Fitting an antibody to an archaeal TFIIS-type domain-containing protein

A surface that mixes methionines with charged side chains poses a chemical problem: a binder must cover the greasy patches without burying charges unpaired. Such a site lies on the target, a TFIIS-type domain-containing protein from a Candidatus Aenigmatarchaeota archaeon.

Target sequence: MTLEYITMREMENSKGEVKGRIRIMKTKEETSAMVDITCPECGYNEKRREEWREPFVTGLKMKQAFFLKCSKCAYSVKMLKLKKEAAKKAKAAKK

Starting antibody Fv: VH: EVQLVESGGGLVQPGGSLRLSCAASGLTNDHYYYSWVRQAPGKGLEWVSVFGYRGYTNNADSVKGRFTISRDNSKNTLYLQMNSLRAEDTAVYYCARHDFSKGNYVWGQGTTVTVSS VL: DIQMTQSPSSLSASVGDRVTITCRASQSNHMLINWYQQKPGKAPKLLIYAAKILSSGVPSRFSGSGSGTDFTLTISSLQPEDFAIYYCQEDGSSPYGMTFGPGTKVDIK

Modelled complex:
């Protein structure tokens, strides 16, 4: 099996506390990814499969993002697939 | 090249406290996780605590409520505050840095904690 | 909590042997597993991450396989420097942290 994509990202809740984590792993052989999510708002954790297409993978090639929702509460997140672009966006948002 | 150097180990009585330090040389502003992993004499490896690059933390159930992981970015240093120490906390404590996305793992040489009356 | 088991707990083998070590996790599906080698008095060394990916600088005789709850580390031709203890490790899955297996000791015969 050959790795296509892997990441782990930390997420803030609405109070600014870093209480969430999202891990994504996709192999080239699979049509779906493993997603391991701990919701930063309610703390619900879940491991599930997400299809490697809309609505989970969205946007244009260089600005592709992941869209994920908590299965238990209203939390949702859209995060850039490329770490460098995510870091640039995070810097700009804080300024 | 990153190096991790642990310190603060020693002999302490049950119920006592110690603070372990892990000094990291090199860059600390990347997407790295830091952890403490311990190994009791003649035993296997046991994860203790993790500190994420944005401040995510989690502790093993065996130490929850007694140990606190923290980081001082100005000193490039990770800490483990250990309170209410017990004999079963006797171990070599390793500091490790991970990038879970790339398999980039660096370990220190460890510091020894002995809890005994 | 995730429980990790390893089999066998120890083995003796000759240089050149094919060695297989197994790891089982108490929870199924979506498990990320690392493999470590540890020699006496030394910190652990990462061999395999994400169950199957060889860490940089690790010899190609080491390989990882498996999915779900069952994982395997294989050494295709054992070398003198491979005598050590091998640990599997659940790699930071939320909320469980980083649970290690009990280890497998590989001794020279």
């Amino acid at each position: 099996m050959t790795l296509e994509y892997i990441t782990m990202r930390e997420m803030e809740n609405s109070k600014g506390e870093v209480k969430g984590r999202i891990r994504i792993m996709k192999t080239k052989e699979e049509t779906s990814a493993m997603v391991d999510i701990t919701c930063p708002e309610c703390g619900y954790n879940e491991k599930r499969r997400e299809e490697w297409r809309e609505p989970f993978v969205t946007g244009l090639k260089m600005k592709q993002a992941f869209f994920l929702k908590c299965s238990k509460c209203a939390y949702s997140v859209k995060m850039l697939k490329l770490k460098k672009e995510a870091a640039k966006k995070a810097k700009a948002a804080k300024k | 090249e990153v190096q991790l150097v642990e310190s603060g180990g020693g002999l302490v009585q049950p119920g006592g406290s110690l603070r372990l330090s892990c000094a990291a040389s090199g860059l600390t502003n990347d997407h790295y996780y830091y952890s403490w992993v311990r190994q009791a004499p003649g035993k296997g490896l046991e994860w203790v605590s993790v500190f994420g690059y944005r401040g995510y933390t989690n502790n093993a159930d065996s130490v929850k409520g007694r140990f606190t992981i923290s980081r001082d970015n100005s000193k490039n240093t990770l800490y483990l505050q250990m309170n209410s120490l017990r004999a079963e906390d006797t171990a070599v404590y390793y500091c490790a840095r991970h990038d879970f996305s790339k398999g980039n793992y660096v370990w220190g040489q460890g510091t020894t904690v002995t809890v005994s009356s | 909590d995730i429980q990790m088991t390893q089999s066998p707990s120890s083995l003796s083998a000759s240089v050149g042997d094919r060695v297989t070590i197994t790891c089982r996790a108490s929870q199924s599906n979506h498990m990320l597993i690392n493999w470590y080698q540890q020699k006496p008095g030394k910190a652990p060394k990462l061999l395999i991450y994400a169950a199957k990916i060889l860490s940089s600088g690790v010899p190609s005789r080491f390989s990882g396989s498996g999915s779900g709850t069952d994982f395997t580390l294989t050494i295709s031709s054992l070398q003198p420097e491979d005598f050590a203890i091998y640990y599997c490790q659940e790699d930071g899955s939320s909320p469980y942290g980083m649970t290690f297996g009990p280890g497998t000791k590989v001794d020279i015969k």

The prefixes H: and L: mark the binder's heavy and light chains, each numbered sequentially; target residues have no prefix. All structures and binding effects here are predicted, not measured.

The first mutant, L:G92→F, replaces a CDR-L3 glycine whose backbone hydrogen-bonds to R21. It is predicted to outperform the start and becomes the running best. The bond persists while the ring rests against M8 and R21, probably burying nonpolar surface that glycine leaves open.

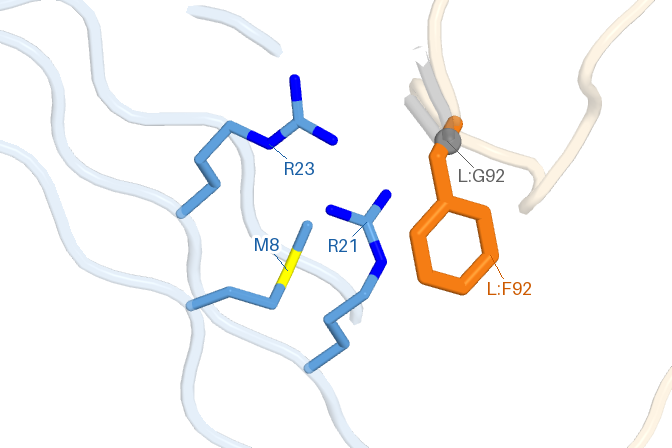
L:G92→F near M8, R21 and R23, with the old side chain gray, the new one orange and target residues blue. These views use one predicted model apiece and draw its polar contacts as dashes; a bond that most other predictions lack is treated as absent in the text.

In H:R54→L/L:L32→W, the original CDR-H2 arginine touches E10 and V18 and pairs with E12; the CDR-L1 leucine touches R23 and M34. Introducing both swaps raises predicted affinity, and they carry forward. H:L54 loses the salt bridge but retains E10 and V18, while L:W32 covers R23 and hydrogen-bonds to D36. Either swap could supply the gain.

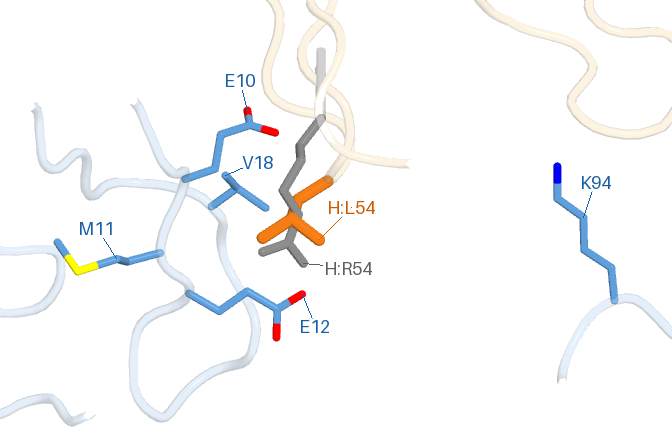
H:R54→L near E10, M11, E12 and V18.

H:H31→E/L:W32→D puts acids in place of that tryptophan and a CDR-H1 histidine lying against K83. The computed verdict is unfavorable. L:D32 pairs with R23, but the D36 bond disappears and the binder shifts, suggesting that the salt bridge cannot repay the lost contacts.

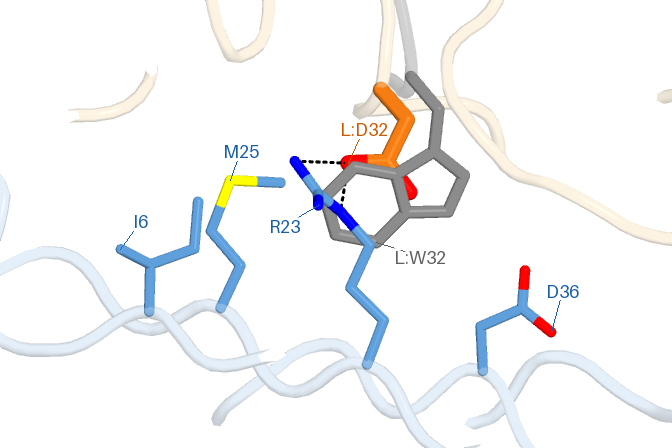
L:W32→D near R23, M25 and D36.

H:G52→Y enlarges a CDR-H2 glycine that grazes E10. With this swap, the modelled interaction is severely undermined. The ring reaches M8 and E10, but H:Y53 and H:Y56 lose their hydrogen bonds to E10, probably because the bulk displaces the loop.

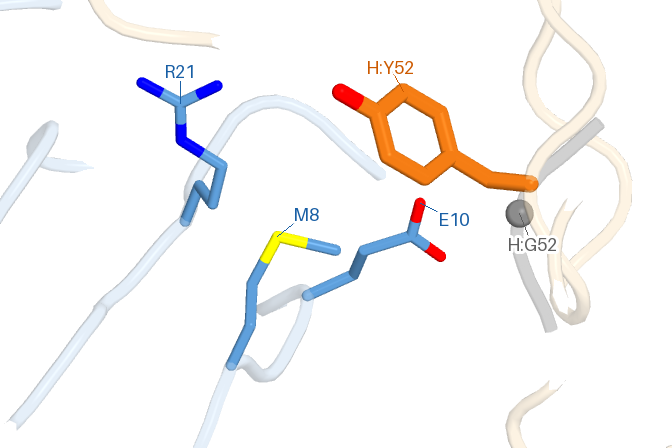
H:G52→Y near M8, E10 and R21.

H:Y53→I/L:S94→N replaces a tyrosine that lies against R9 and E10 and a CDR-L3 serine that brushes N45. When the pair is introduced, the predicted complex is weaker. Isoleucine keeps a backbone bond to E10 but loses the packing, a plausible cause, while asparagine only skims R21.

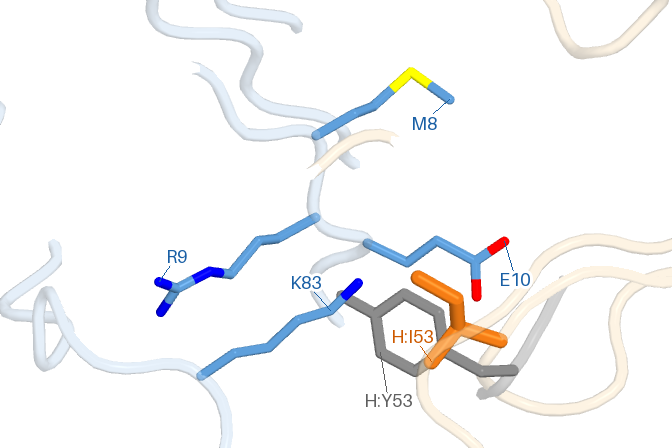
H:Y53→I near M8, R9 and E10.

L:D91→Y/L:F92→Y alters CDR-L3, where aspartate pairs with R23 and phenylalanine meets M8 and R21. The mutant is predicted to fall far below the running best. L:Y92 turns to R23 and K47, while the salt bridge and the L:W32 bond to D36 vanish. Lost charge pairing and crowding may both contribute.

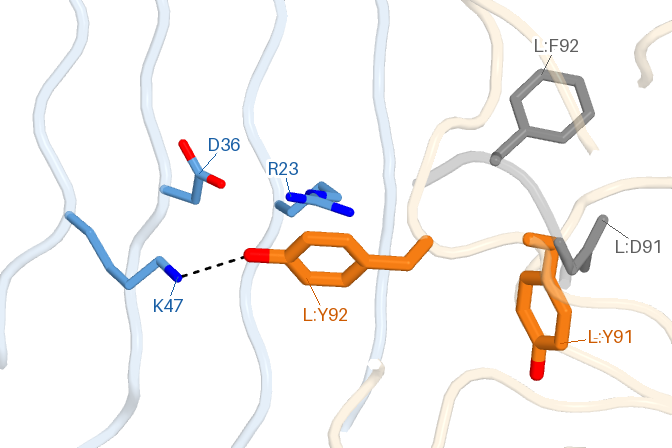
L:D91→Y/L:F92→Y near R23, D36 and K47, with the old binder overlaid on the new pose.

H:Y53→H offers a smaller ring where tyrosine meets R9 and E10. Introducing it keeps predicted affinity about level, and the running best stands. Histidine gives up R9 but still packs and bonds with E10, apparently the more important partner.

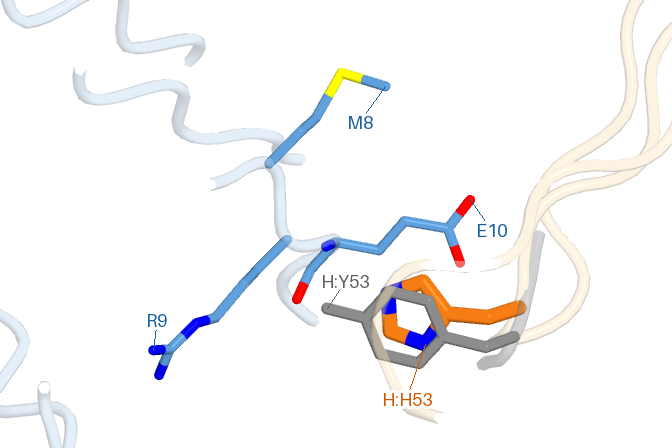
H:Y53→H near M8, R9 and E10.

H:D30→Y/H:Y53→V/H:S101→A changes the same tyrosine, an aspartate skimming A87 and A90, and a CDR-H3 serine hydrogen-bonded to K83. The predicted verdict is unfavorable. H:Y30 finds no lasting partner, valine loses the R9 and E10 packing, and alanine loses the K83 bond. Either loss could be responsible.

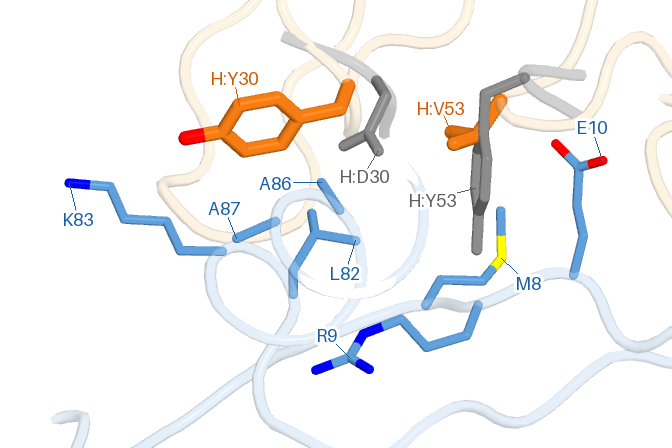
H:D30→Y/H:Y53→V near R9, E10, K83 and A87.

H:S101→F alone trades the hydroxyl that binds K83 for a ring. As a result, the modelled interaction is undermined. Phenylalanine lies against L82, K83 and K84, but the binder shifts and L:Y49 leaves I6, so the bulk seems poorly accommodated.

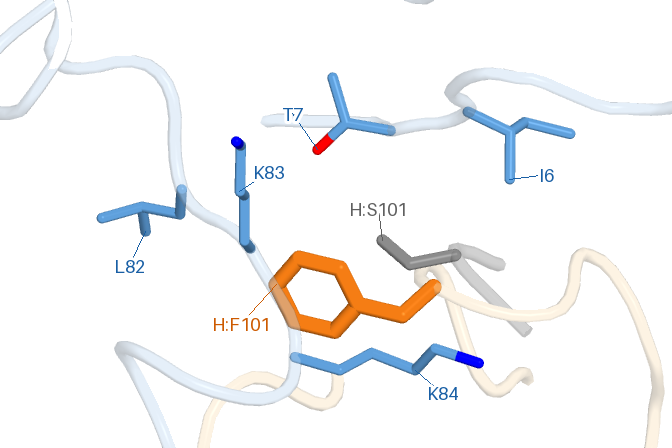
H:S101→F near L82, K83 and K84.

H:Y33→L removes a CDR-H1 ring covering M8 and E10. With leucine there, the predicted complex is weaker. It scarcely reaches either residue, and CDR-H2 loses hydrogen bonds to E10, suggesting that the ring also supports the neighboring loop.

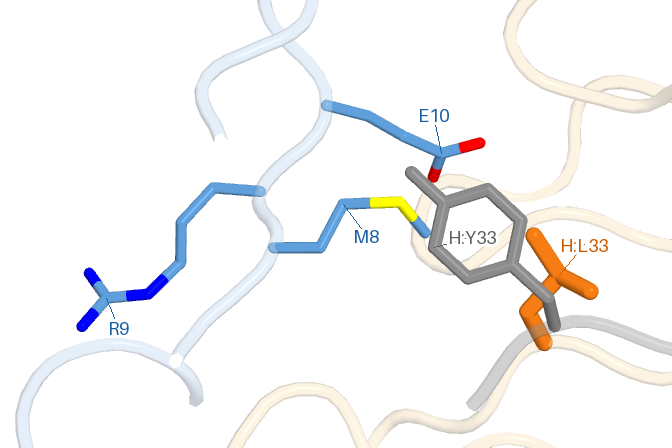
H:Y33→L near M8, R9 and E10.

In H:Y53→Q/L:H30→E/L:M31→V, the outgoing tyrosine touches R9 and E10, the histidine K47, and the methionine M25. The mutant roughly matches the running best in prediction and is not kept. Glutamine preserves packing with E10, and both CDR-L1 replacements add contact with M34, perhaps offsetting the loss of the L:W32 bond to D36.

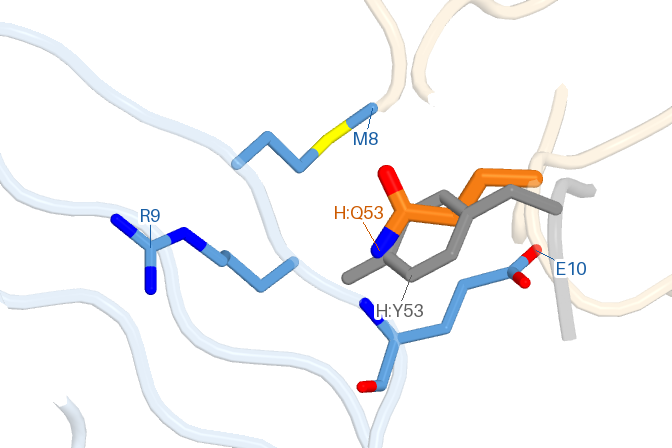
H:Y53→Q near M8, R9 and E10.

H:Y33→F/H:L54→V trims the tyrosine on M8 and E10 and the leucine on E10 and V18. Introducing the pair lowers predicted affinity. Both positions keep their partners and valine adds E12; although L:H30 leaves K47, the contacts offer no clear explanation.

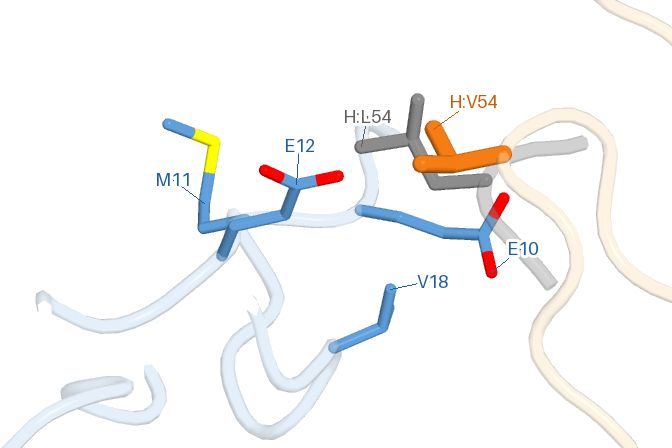
H:L54→V near E10, E12 and V18.

H:Y53→D/H:Y56→G/H:S101→D replaces the tyrosine on R9 and E10, another touching V18 and bonding to E10, and the serine bound to K83. The computed verdict is strongly favorable, making this the running best. H:D101 forms a salt bridge with K83 and hydrogen-bonds to T7 and the M8 backbone. H:D53 holds R9 and E10 despite the latter's like charge, and backbone bonds to E10 run from H:D53 through H:G56. Better polar pairing and a freer loop may both help, but no swap earns sole credit.

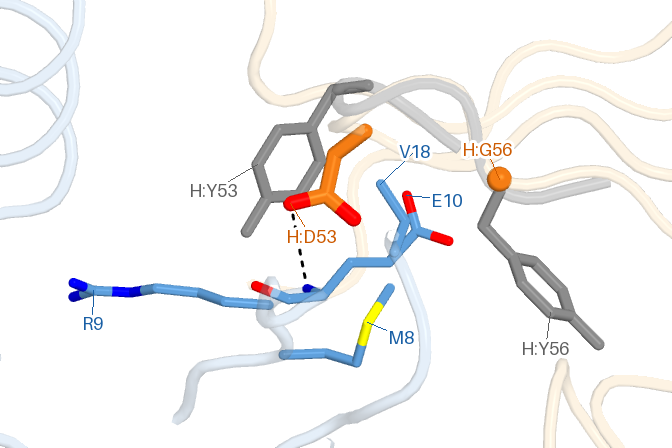
H:Y53→D/H:Y56→G near R9, E10 and V18.

L:H30→Y changes a CDR-L1 histidine that now has no steady partner. The swap leaves predicted binding essentially undisturbed and is not kept. Tyrosine covers M25 and M34 and bonds to the target's E30, but H:F100 loses I6, T7 and R23, possibly cancelling the gain.

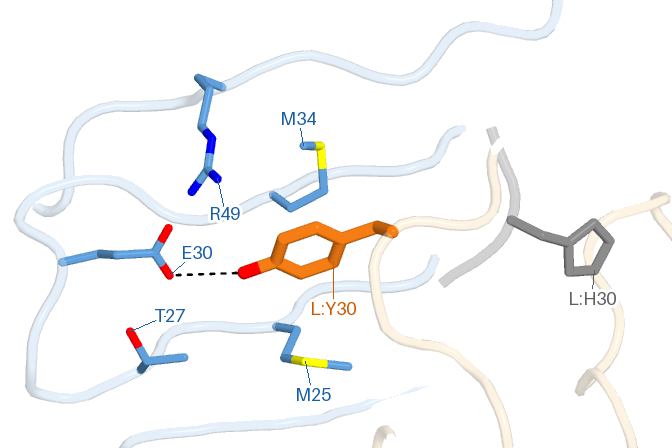
L:H30→Y near M25, E30 and M34, with the old binder overlaid on the new pose.

H:Y33→W/H:F100→Y alters the tyrosine on M8 and a CDR-H3 phenylalanine spanning I6, T7, M8 and R23. When both are introduced, the predicted complex is about as tight, and the running best stands. Tryptophan extends to R9 and E10 while H:Y100 retains only M8, an apparently even trade.

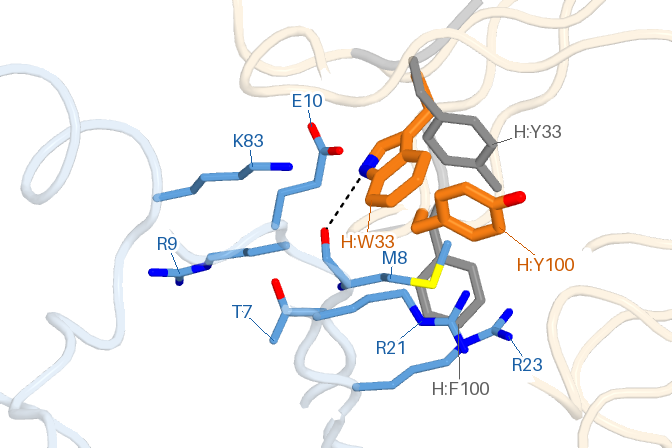
H:Y33→W/H:F100→Y near M8, R9, E10 and R23.

H:D101→W/L:N29→Q replaces the aspartate linking T7, M8 and K83 and a CDR-L1 asparagine whose backbone binds K47. The mutant is predicted to underperform the running best. Tryptophan spreads over T7, R9, L82, K83 and A86 without the polar bonds, and glutamine loses K47. Broader packing seems insufficient compensation.

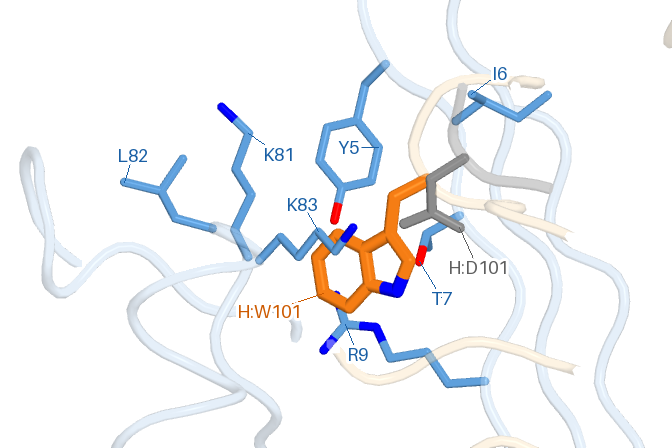
H:D101→W near T7, R9, L82 and K83.

H:Y33→W by itself enlarges the ring on M8. Introducing it keeps predicted affinity about the same, so tyrosine stays. Tryptophan again adds R9 and E10, but H:F100 loses I6, T7 and R23, suggesting that contact is merely redistributed.

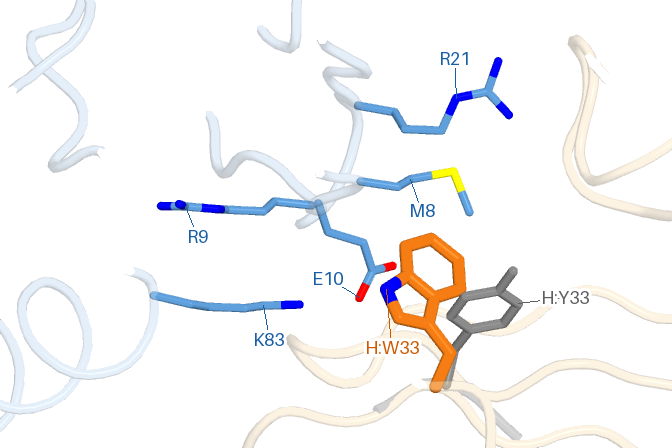
H:Y33→W near M8, R9 and E10.

L:Y49→V shortens a framework tyrosine that lightly touches L3 and I6. The predicted verdict is unfavorable. Valine makes no lasting contact, and H:F100 loses packing. Because neutral mutants lose the same packing, the cause remains uncertain.

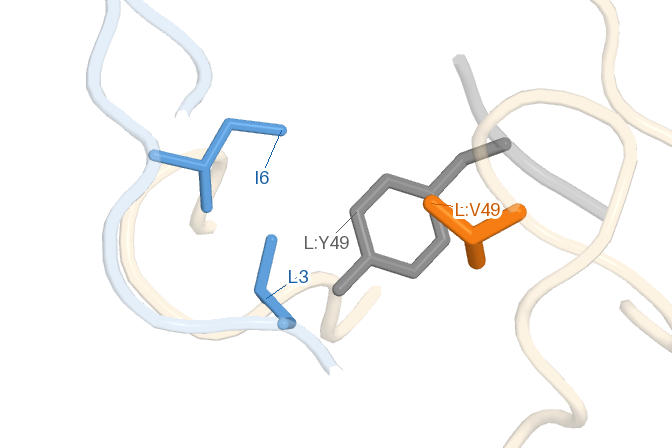
L:Y49→V near L3 and I6.

The overall best design carries H:Y53→D/H:R54→L/H:Y56→G/H:S101→D/L:L32→W/L:G92→F. It is predicted to bind far better than the start, through a confidently modelled interface.

Final sequence: VH: EVQLVESGGGLVQPGGSLRLSCAASGLTNDHYYYSWVRQAPGKGLEWVSVFGDLGGTNNADSVKGRFTISRDNSKNTLYLQMNSLRAEDTAVYYCARHDFDKGNYVWGQGTTVTVSS VL: DIQMTQSPSSLSASVGDRVTITCRASQSNHMWINWYQQKPGKAPKLLIYAAKILSSGVPSRFSGSGSGTDFTLTISSLQPEDFAIYYCQEDFSSPYGMTFGPGTKVDIK

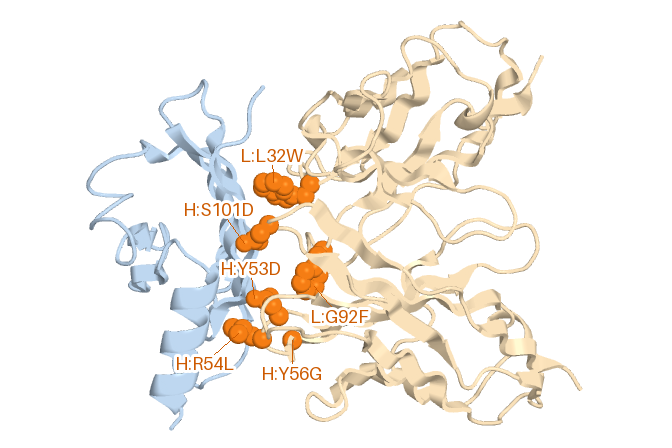
The final complex, with the target pale blue, the binder pale orange and side chains differing from the start as orange spheres.

For this target, the predictions favor aromatic rings around M8, at H:33, H:100 and L:92, and a CDR-H2 backbone that grips E10. That loop does best with glycine at H:52 and a side chain at H:53 that still packs against E10. Within combined swaps, the predictions also favor H:D53, H:L54 and H:G56, an aspartate at H:101 facing T7 and K83, and a tryptophan at L:32 spanning R23 and D36. They argue against bulk at H:52 or H:101, leucine at H:33 and valine at L:49, and, less certainly, against β-branched residues at H:53 or losing the acid at L:91. Added contact appears most useful when the existing polar anchors survive.